# Fitting a nanobody to the acids and tyrosines of ElaA

How does a protein hold on to a surface where charged groups sit among aromatic rings? Charges give up their water reluctantly unless offered a polar partner, while rings invite close packing. This site on ElaA, from Salisediminibacterium halotolerans, presents both to a nanobody. Every structure and binding outcome here comes from computational prediction, not measurement.

Target sequence: MEWHVKRFEELTAKELYRILAARVAVFVVEQNCSYHETDNKDEAAIHIYVKDNEQITAYARILPPGYAYEAPSIGRVLVEKEQRRTGLGAVLMKKALEITVNEWDAEKVMIQAQTQAKSFYEGCGFETVSEMYLEDNIPHEDMVWTRPL

Starting nanobody: EVQLVESGGGLVQPGGSLRLSCAASGFTVSTATMAWFRQAPGKEREGVSGIDVGNGRTYYADSVKGRFTISSDNAKNTVYLQMNSLRPEDTAVYYCARILGPPGEHRWPKNPAYWGKGTLVTVSS

Predicted starting complex, target first:
């Protein structure tokens, strides 16, 4: 498995298409949630992913400070169904956190987590910092990772 | 330099309508979460409406749901608040702001990083 870490300008058109196809398949189709999955933040983001035969098997989007939160943030976290529960999600999050710290010298990293994934993000070192709220009728909470001393 | 300039306030009778505009400069609204707040005389500033412009999600305080509509025009770098069925209790100075995080009925920041000078809306006979 080979990891890729690219800025928007470094993605080929095919890579971008595959990334967006994977995001739509999970966040719109699988989750049955109609919304504009592309949100004009991809051009400023760092894209981290794994490919197998041109298909995205794991992906996350890392946003700079000031886009979603004052701190940098990680979102669009996905792992393909056949690779779920193999530890790949935890590896993805660890790598995404390392990139975020290295890029911005970040003391904190934020996520907007679906509540049903809370224990997964807790295992990655995140803690809840908001009350539960609904977005598109899906429970969410804000969680923060704080850089160890 | 980030600037937010509100316009469109004025005097209107109960049941009337106004459209507020917020012209933004120094950043692109299409990548931002934008919100309207209001402050009535003698009261604390409260959140009214918000929009994550990139994905089109909108948020409203309970007191304005069904009457107010937030929108954006990315080509003009502008956010709007359409206010219908206005009531005397809607009288306030209305402020446009850039906020971080999704807004909601319990998630209105008290001190947004950037906000304008406001536009006065008076609803009176």
């Amino acid at each position: 498995m080979e990891w890729h870490v690219k800025r928007f300008e470094e993605l080929t058109a095919k890579e971008l298409y595959r990334i967006l196809a994977a995001r739509v398949a999970v966040f719109v189709v699988e989750q049955n949630c109609s919304y504009h999955e592309t949100d004009n933040k991809d051009e400023a983001a760092i894209h981290i992913y794994v490919k197998d035969n041109e298909q995205i098997t794991a992906y996350a989007r890392i946003l700079p400070p000031g886009y979603a939160y004052e701190a940098p943030s990680i979102g669009r976290v996905l792992v393909e169904k056949e690779q779920r529960r193999t530890g790949l999600g935890a590896v993805l999050m660890k790598k995404a956190l390392e990139i975020t710290v290295n890029e911005w010298d970040a003391e904190k990293v934020m996520i907007q987590a679906q509540t049903q994934a809370k224990s997964f993000y807790e295992g990655c070192g995140f803690e809840t910092v908001s009350e539960m709220y609904l977005e598109d009728n899906i429970p969410h909470e804000d969680m923060v990772w704080t850089r160890p001393l | 330099e980030v600037q937010l300039v509100e316009s469109g306030g004025g005097l209107v009778q109960p049941g009337g309508s106004l459209r507020l505009s917020c012209a933004a400069s120094g950043f692109t609204v299409s990548t931002a979460t934008m919100a309207w707040f209001r402050q009535a005389p003698g009261k604390e500033r409260e959140g009214v409406s918000g929009i994550d412009v990139g994905n089109g999600r909108t948020y409203y305080a309970d007191s304005v749901k069904g009457r107010f509509t937030i929108s954006s025009d990315n080509a003009k770098n502008t956010v709007y608040l359409q206010m219908n069925s206005l009531r005397p209790e809607d009288t306030a100075v209305y402020y446009c702001a850039r906020i971080l995080g999704p807004p909601g009925e319990h998630r209105w920041p008290k001190n947004p990083a950037y906000w304008g000078k406001g536009t006065l809306v008076t609803v009176s006979s």

Numbering runs sequentially along each chain, without an antibody scheme. All changes are in the nanobody's binding loops, CDR1 to CDR3, and target residues are identified as such. Each step is compared with the baseline, the best design so far.

## Step 1: glycine in place of Ser30, valine in place of Asp52, glutamine in place of Arg98

Q: Does this variant gain or lose affinity relative to the baseline?

A: It is predicted to lose a great deal, and has no reliable pose. In the baseline, Ser30's backbone hydrogen-bonds to target Asn40, Asp52 pairs with target Lys41, and Arg98 bonds to the backbone of target Gly66. Valine cannot form a salt bridge, though any of the changes could be responsible.

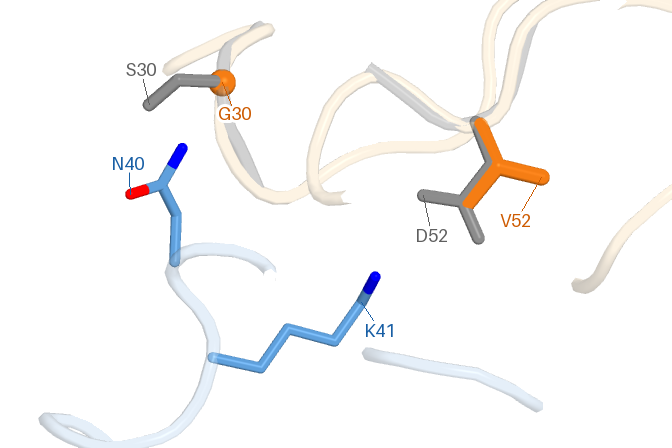
The Val52 and Gly30 changes on the baseline pose near target Asn40 and Lys41, with old side chains gray, new ones orange and target residues blue. The close-ups each come from a single predicted structure, whose polar contacts are dashed; only those that persist from model to model count as bonds in the text.

## Step 2: aspartate in place of Asn55, lysine in place of Arg98, leucine in place of Arg107

Q: Gain, loss or no change?

A: A large predicted loss, with no dependable pose. Asn55 grazes target His36 and Asp39, so aspartate may bring like charges together. Lysine shortens the reach of position 98, and leucine removes Arg107's salt bridge to target Asp142. Their effects cannot be separated.

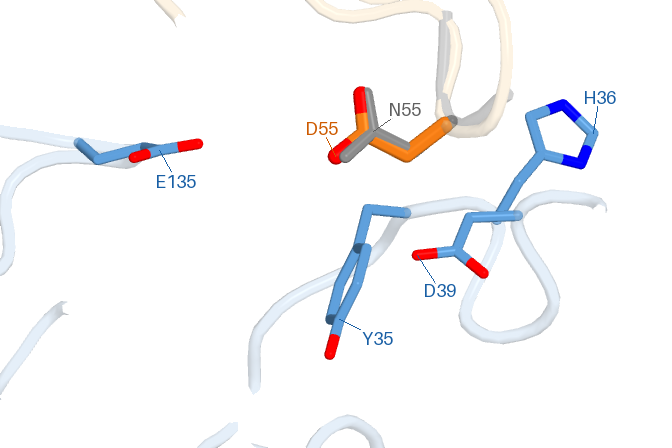
The Asp55 change on the baseline pose, near target His36 and Asp39.

## Step 3: serine in place of each of Thr31, Asn55 and Gly104

Q: How would you describe the impact on binding?

A: Positive, the prediction says, and this becomes the baseline. In CDR1, Ser31 rests against target Asn40 as threonine does. In CDR2, Ser55 gains a backbone-to-backbone hydrogen bond with target His36, perhaps because a smaller side chain lets the loop approach. In CDR3, Ser104 newly meets target Tyr133, while Arg107 leaves that ring. The credit belongs to the set.

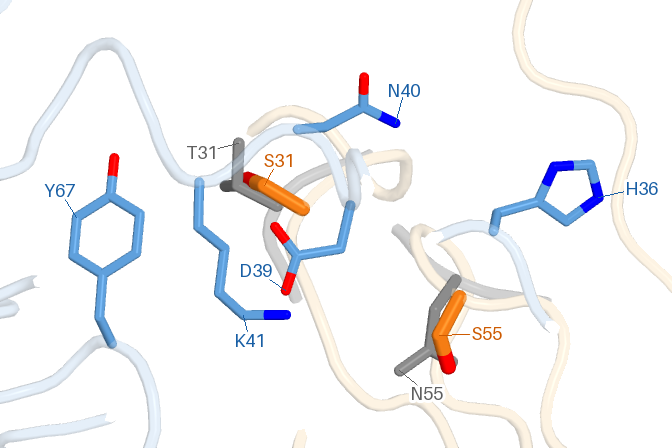
The Ser31 and Ser55 changes beside target His36, Asp39 and Asn40.

## Step 4: glutamine in place of His106, isoleucine in place of Arg107, histidine in place of Pro109

Q: If this variant were made, would it lose grip?

A: Yes, its modelled grip loosens sharply, and its placement is uncertain. Of these CDR3 residues, only Arg107 has a steady baseline contact, the salt bridge to target Asp142. The contacts alone cannot tell us which change is costly.

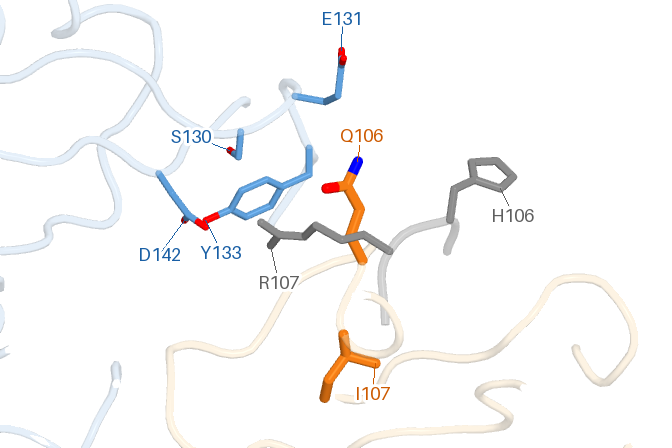
The Gln106 and Ile107 changes on the baseline pose, near target Tyr133 and Asp142.

## Step 5: histidine in place of Arg57, phenylalanine in place of Gly101, lysine in place of Ser104

Q: How do these changes affect affinity?

A: They lower predicted affinity steeply, leaving no convincing pose. Arg57 lies against target Tyr35 and pairs with target Glu135 and Asp136, a job that short, mostly neutral histidine probably does poorly. Gly101 bonds backbone to backbone with target Ala68, where a ring may not fit. Lysine adds length and charge beside target Tyr133.

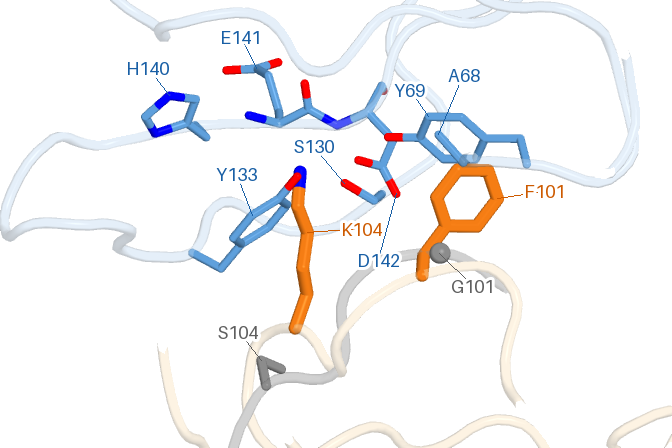
The Phe101 and Lys104 changes on the baseline pose, near target Ala68 and Tyr133.

## Step 6: phenylalanine in place of Gly54, proline in place of Ser55, threonine in place of Arg57

Q: In short, what is the expected effect on binding?

A: Binding is expected to diminish greatly, and no trustworthy pose emerges. Gly54 skims the target loop around His36 and Asn40, where phenylalanine may clash. Proline constrains the backbone that Ser55 uses for hydrogen bonding, and threonine lacks Arg57's charge.

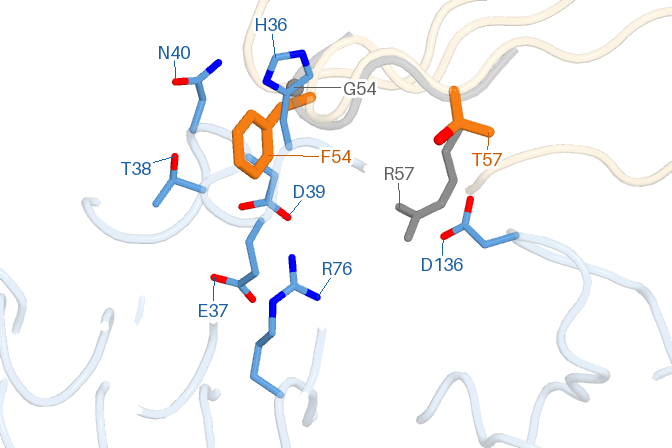
The Thr57 and Phe54 changes on the baseline pose, near target His36, Asn40 and Asp136.

## Step 7: alanine in place of Gly54, glycine in place of Tyr59, glutamate in place of Pro102

Q: Is affinity gained or lost against the baseline?

A: Much is lost in the prediction, and the pose is unresolved. Pro102 nestles against target Tyr69, Gln112 and Tyr133, and glutamate may be unwelcome on this acidic surface. Gly54 and Tyr59 make only glancing contact, but could help shape CDR2.

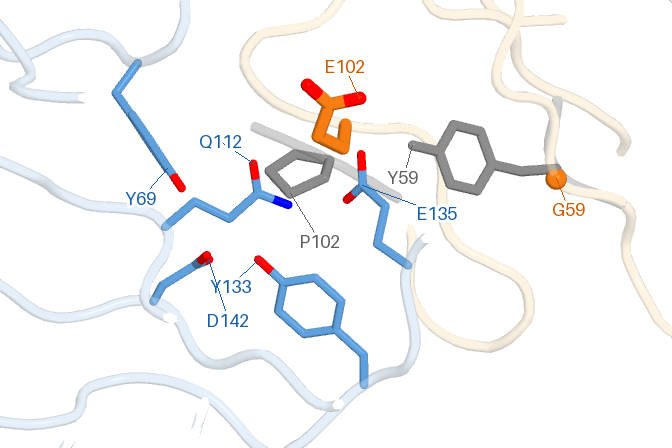
The Glu102 and Gly59 changes on the baseline pose, near target Tyr69, Tyr133 and Glu135.

## Step 8: leucine in place of Ser55, phenylalanine in place of both Arg57 and Gly101

Q: A gain, a loss or neither?

A: A heavy computed loss, without a credible pose. Bulky hydrophobic groups arrive where the baseline backbone approaches target His36 and Ala68, and Arg57's salt bridges become impossible. Crowding and lost charge pairing are both plausible causes.

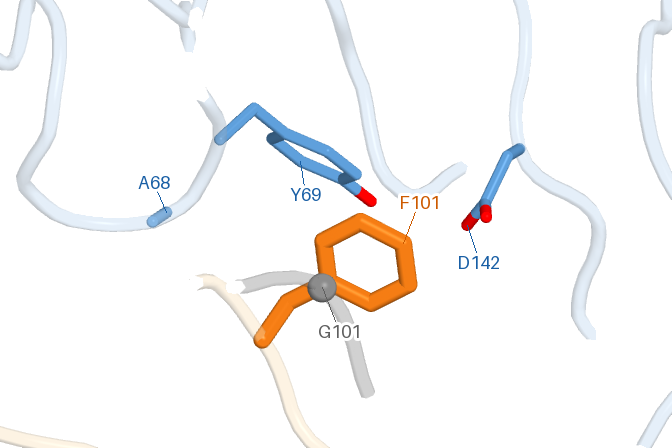
The Phe101 change on the baseline pose, near target Ala68, Tyr69 and Asp142.

## Step 9: proline in place of Glu105, glutamine in place of His106, isoleucine in place of Arg107

Q: What impact does this have on binding?

A: A strongly positive one in the model, making this the new baseline. Ile107 trades the salt bridge with target Asp142 for packing against target Tyr133, a natural partner for a hydrophobic side chain. Pro103 also reaches that ring, while Pro102 leaves target Tyr69. Positions 105 and 106 have no steady contact before or after.

Step 4 shares Gln106 and Ile107, so the difference lies in introducing Pro105, keeping Pro109, or both. Proline may steady the loop, and removing glutamate may ease repulsion from the target.

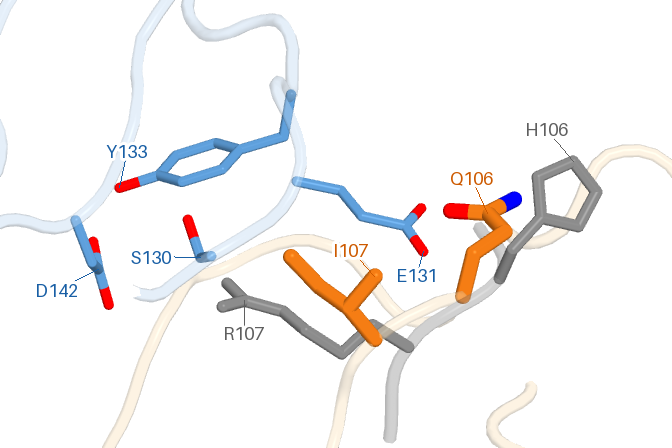
The Ile107 and Gln106 changes with target Glu131, Tyr133 and Asp142.

## Step 10: glutamine in place of Tyr59, tyrosine in place of Arg98, serine in place of Leu100

Q: Would this variant's hold on the target loosen?

A: Yes, greatly, according to a prediction that cannot place it securely. Leu100 lies against target Gly66, Ala68 and Tyr69, a surface that small, polar serine probably cannot cover. Tyrosine may miss Arg98's hydrogen bond, while Tyr59 only brushes target Glu135.

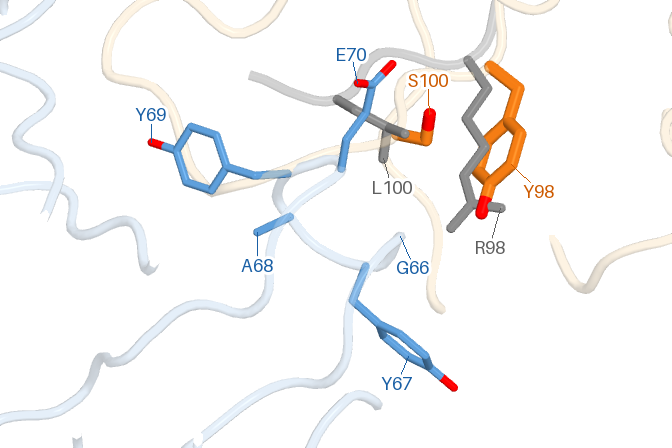
The Ser100 and Tyr98 changes on the baseline pose, near target Gly66, Ala68 and Tyr69.

## Step 11: asparagine in place of Ser55, leucine in place of Gly56, tyrosine in place of Gly101

Q: What happens to affinity?

A: Computed affinity falls a long way, with no settled pose. Gly56 grazes target Tyr35, while Ser55 and Gly101 make backbone hydrogen bonds. All may be short of room, although a ring at 101 is never tested alone.

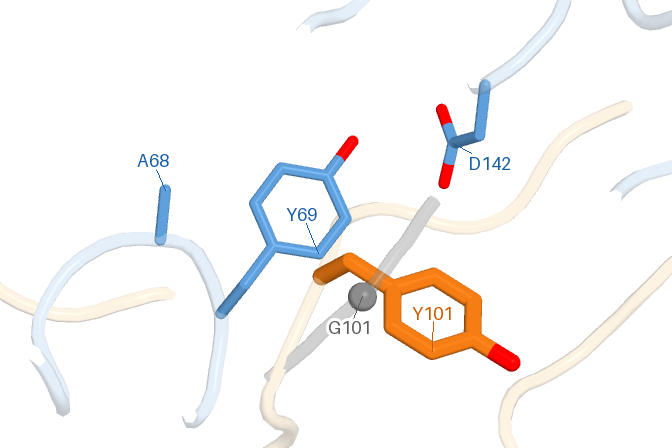
The Tyr101 change on the baseline pose, near target Ala68, Tyr69 and Asp142.

## Step 12: threonine in place of Ser31, asparagine in place of Ser55, arginine in place of Ile107

Q: Briefly, what effect should we expect?

A: Much weaker binding is expected, and the pose is doubtful. These changes restore starting residues facing target Asn40, His36 and Tyr133. The retained Ser104, Pro105 and Gln106 apparently cannot sustain the improvement by themselves.

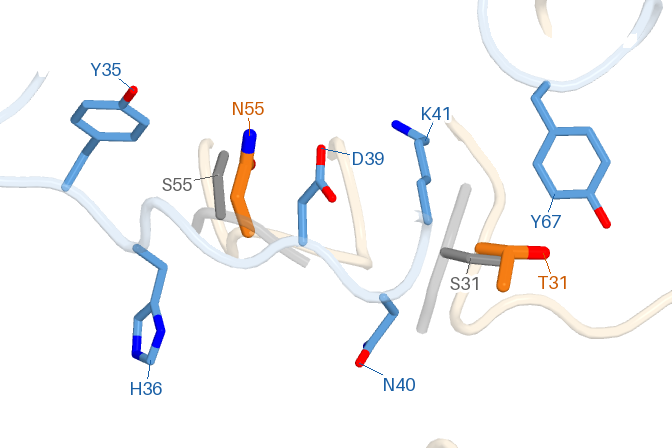
The Thr31 and Asn55 changes with target His36, Asp39 and Asn40.

## Step 13: methionine in place of both Ser55 and Ser104, tryptophan in place of Pro102

Q: Is this a gain, a loss or no change?

A: A large modelled loss, with no clear docking position. Pro102 sits against target Tyr133 and Asp142, and Ser104 shares that tyrosine. Larger replacements may spoil this close fit, or disturb Ser55's bond to target His36.

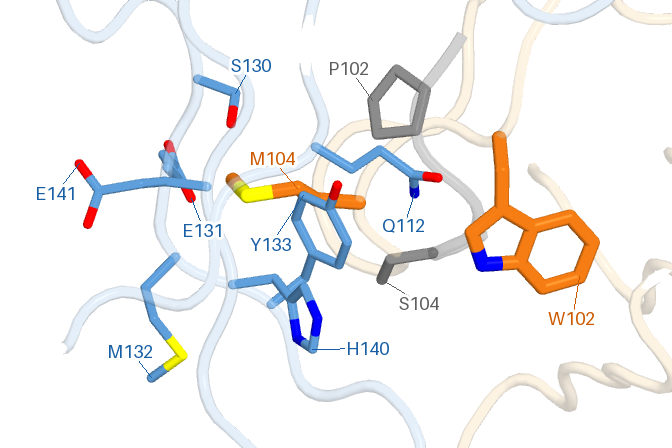
The Trp102 and Met104 changes on the baseline pose, near target Gln112 and Tyr133.

## Step 14: threonine in place of both Ser31 and Ser55, histidine in place of Pro109

Q: How would you rate the impact on binding?

A: Strongly negative in the prediction, despite new contacts. Thr31 keeps target Asn40 and adds target Tyr67, and Pro102 gains target Tyr69 and Gln112. However, Thr55 leans on target His36 and Asp39 without the backbone bond, and Pro103 leaves target Tyr133. Those losses may outweigh the additions. His109 has no steady contact but could reshape CDR3.

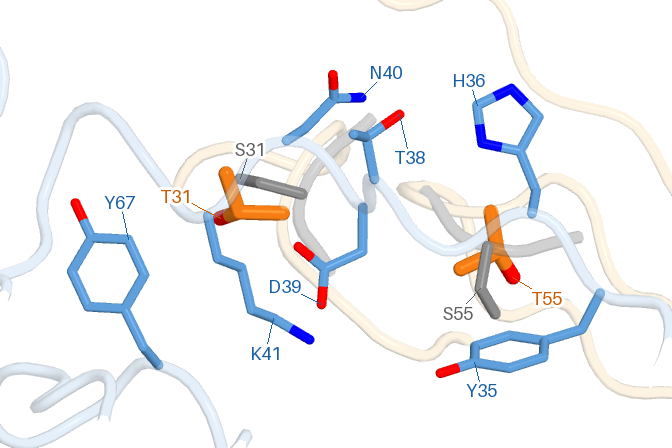
The Thr31 and Thr55 changes beside target His36, Asp39, Asn40 and Tyr67.

## Step 15: serine in place of both Asp52 and Gly54, threonine in place of Pro103

Q: Would these changes cost the nanobody its grip?

A: Its predicted grip is far looser, and the pose is unreliable. Serine cannot reproduce Asp52's salt bridge to target Lys41, echoing step 1. Crowding at 54 or disturbing Pro103's fit against target Tyr133 may also contribute.

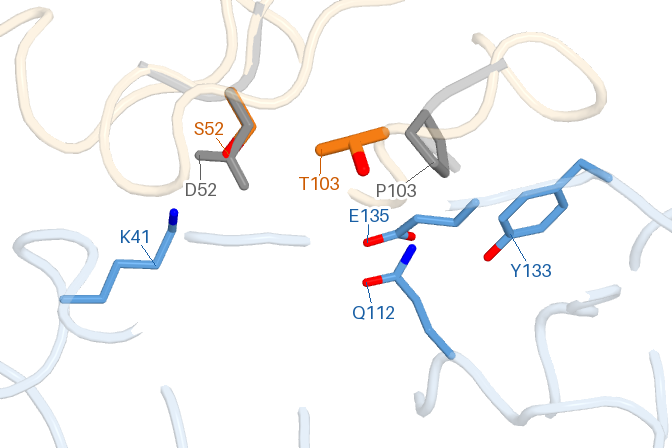
The Thr103 and Ser52 changes on the baseline pose, near target Lys41 and Tyr133.

## Step 16: alanine in place of Ser31, asparagine in place of Ser55, leucine in place of Ile107

Q: How does affinity respond?

A: Predicted affinity drops, though less drastically than in the other losses. Ala31 still meets target Asn40, and Leu107 still meets target Tyr133. Asn55 merely brushes target His36, making the missing backbone bond a likely, unproven cause.

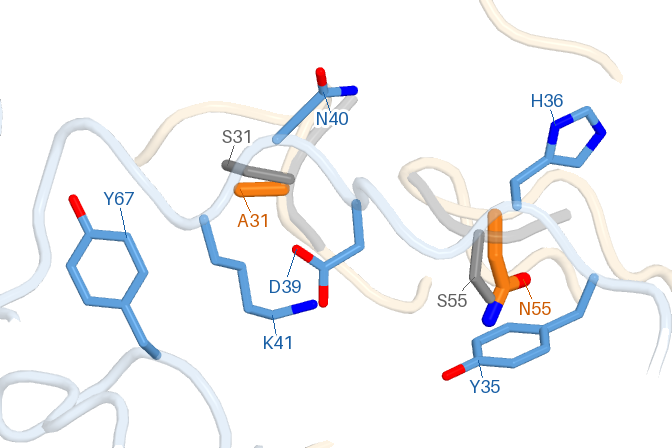
The Ala31 and Asn55 changes beside target His36, Asp39 and Asn40.

## The resulting design and what ElaA asks of a binder

The best design comes from step 9 and is predicted to bind far better than the start. It carries Ser31, Ser55 and Ser104 from step 3, plus Pro105, Gln106 and Ile107.

Final nanobody: EVQLVESGGGLVQPGGSLRLSCAASGFTVSSATMAWFRQAPGKEREGVSGIDVGSGRTYYADSVKGRFTISSDNAKNTVYLQMNSLRPEDTAVYYCARILGPPSPQIWPKNPAYWGKGTLVTVSS

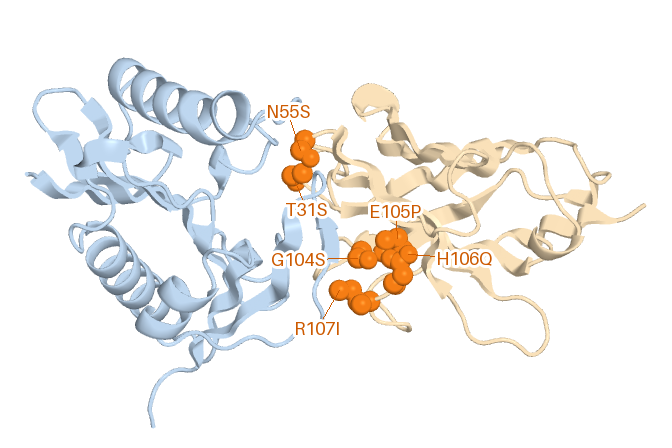
The final complex, with the target pale blue, the nanobody pale orange and side chains that differ from the start as orange spheres.

In CDR1 and CDR2, the predictions favor small residues and matched charges: Ser30 and Ser31 at target Asn40, Ser55 at target His36, Asp52 opposite target Lys41, and Arg57 opposite target Glu135 and Asp136.

In CDR3, they favor a long hydrogen-bond donor at 98, a hydrophobic leucine at 100 and glycine at 101, along target Gly66 to Tyr69. Compact Pro102, Pro103 and Ser104 join aliphatic Ile107 around target Tyr133, possibly supported by Pro105 and Pro109.

Because the changes come in groups, each preference is an inference. Together, the predictions argue against bulk at 54 to 56 or 101, against removing the charges at 52 and 57, and against trading a backbone hydrogen bond for extra side-chain contact.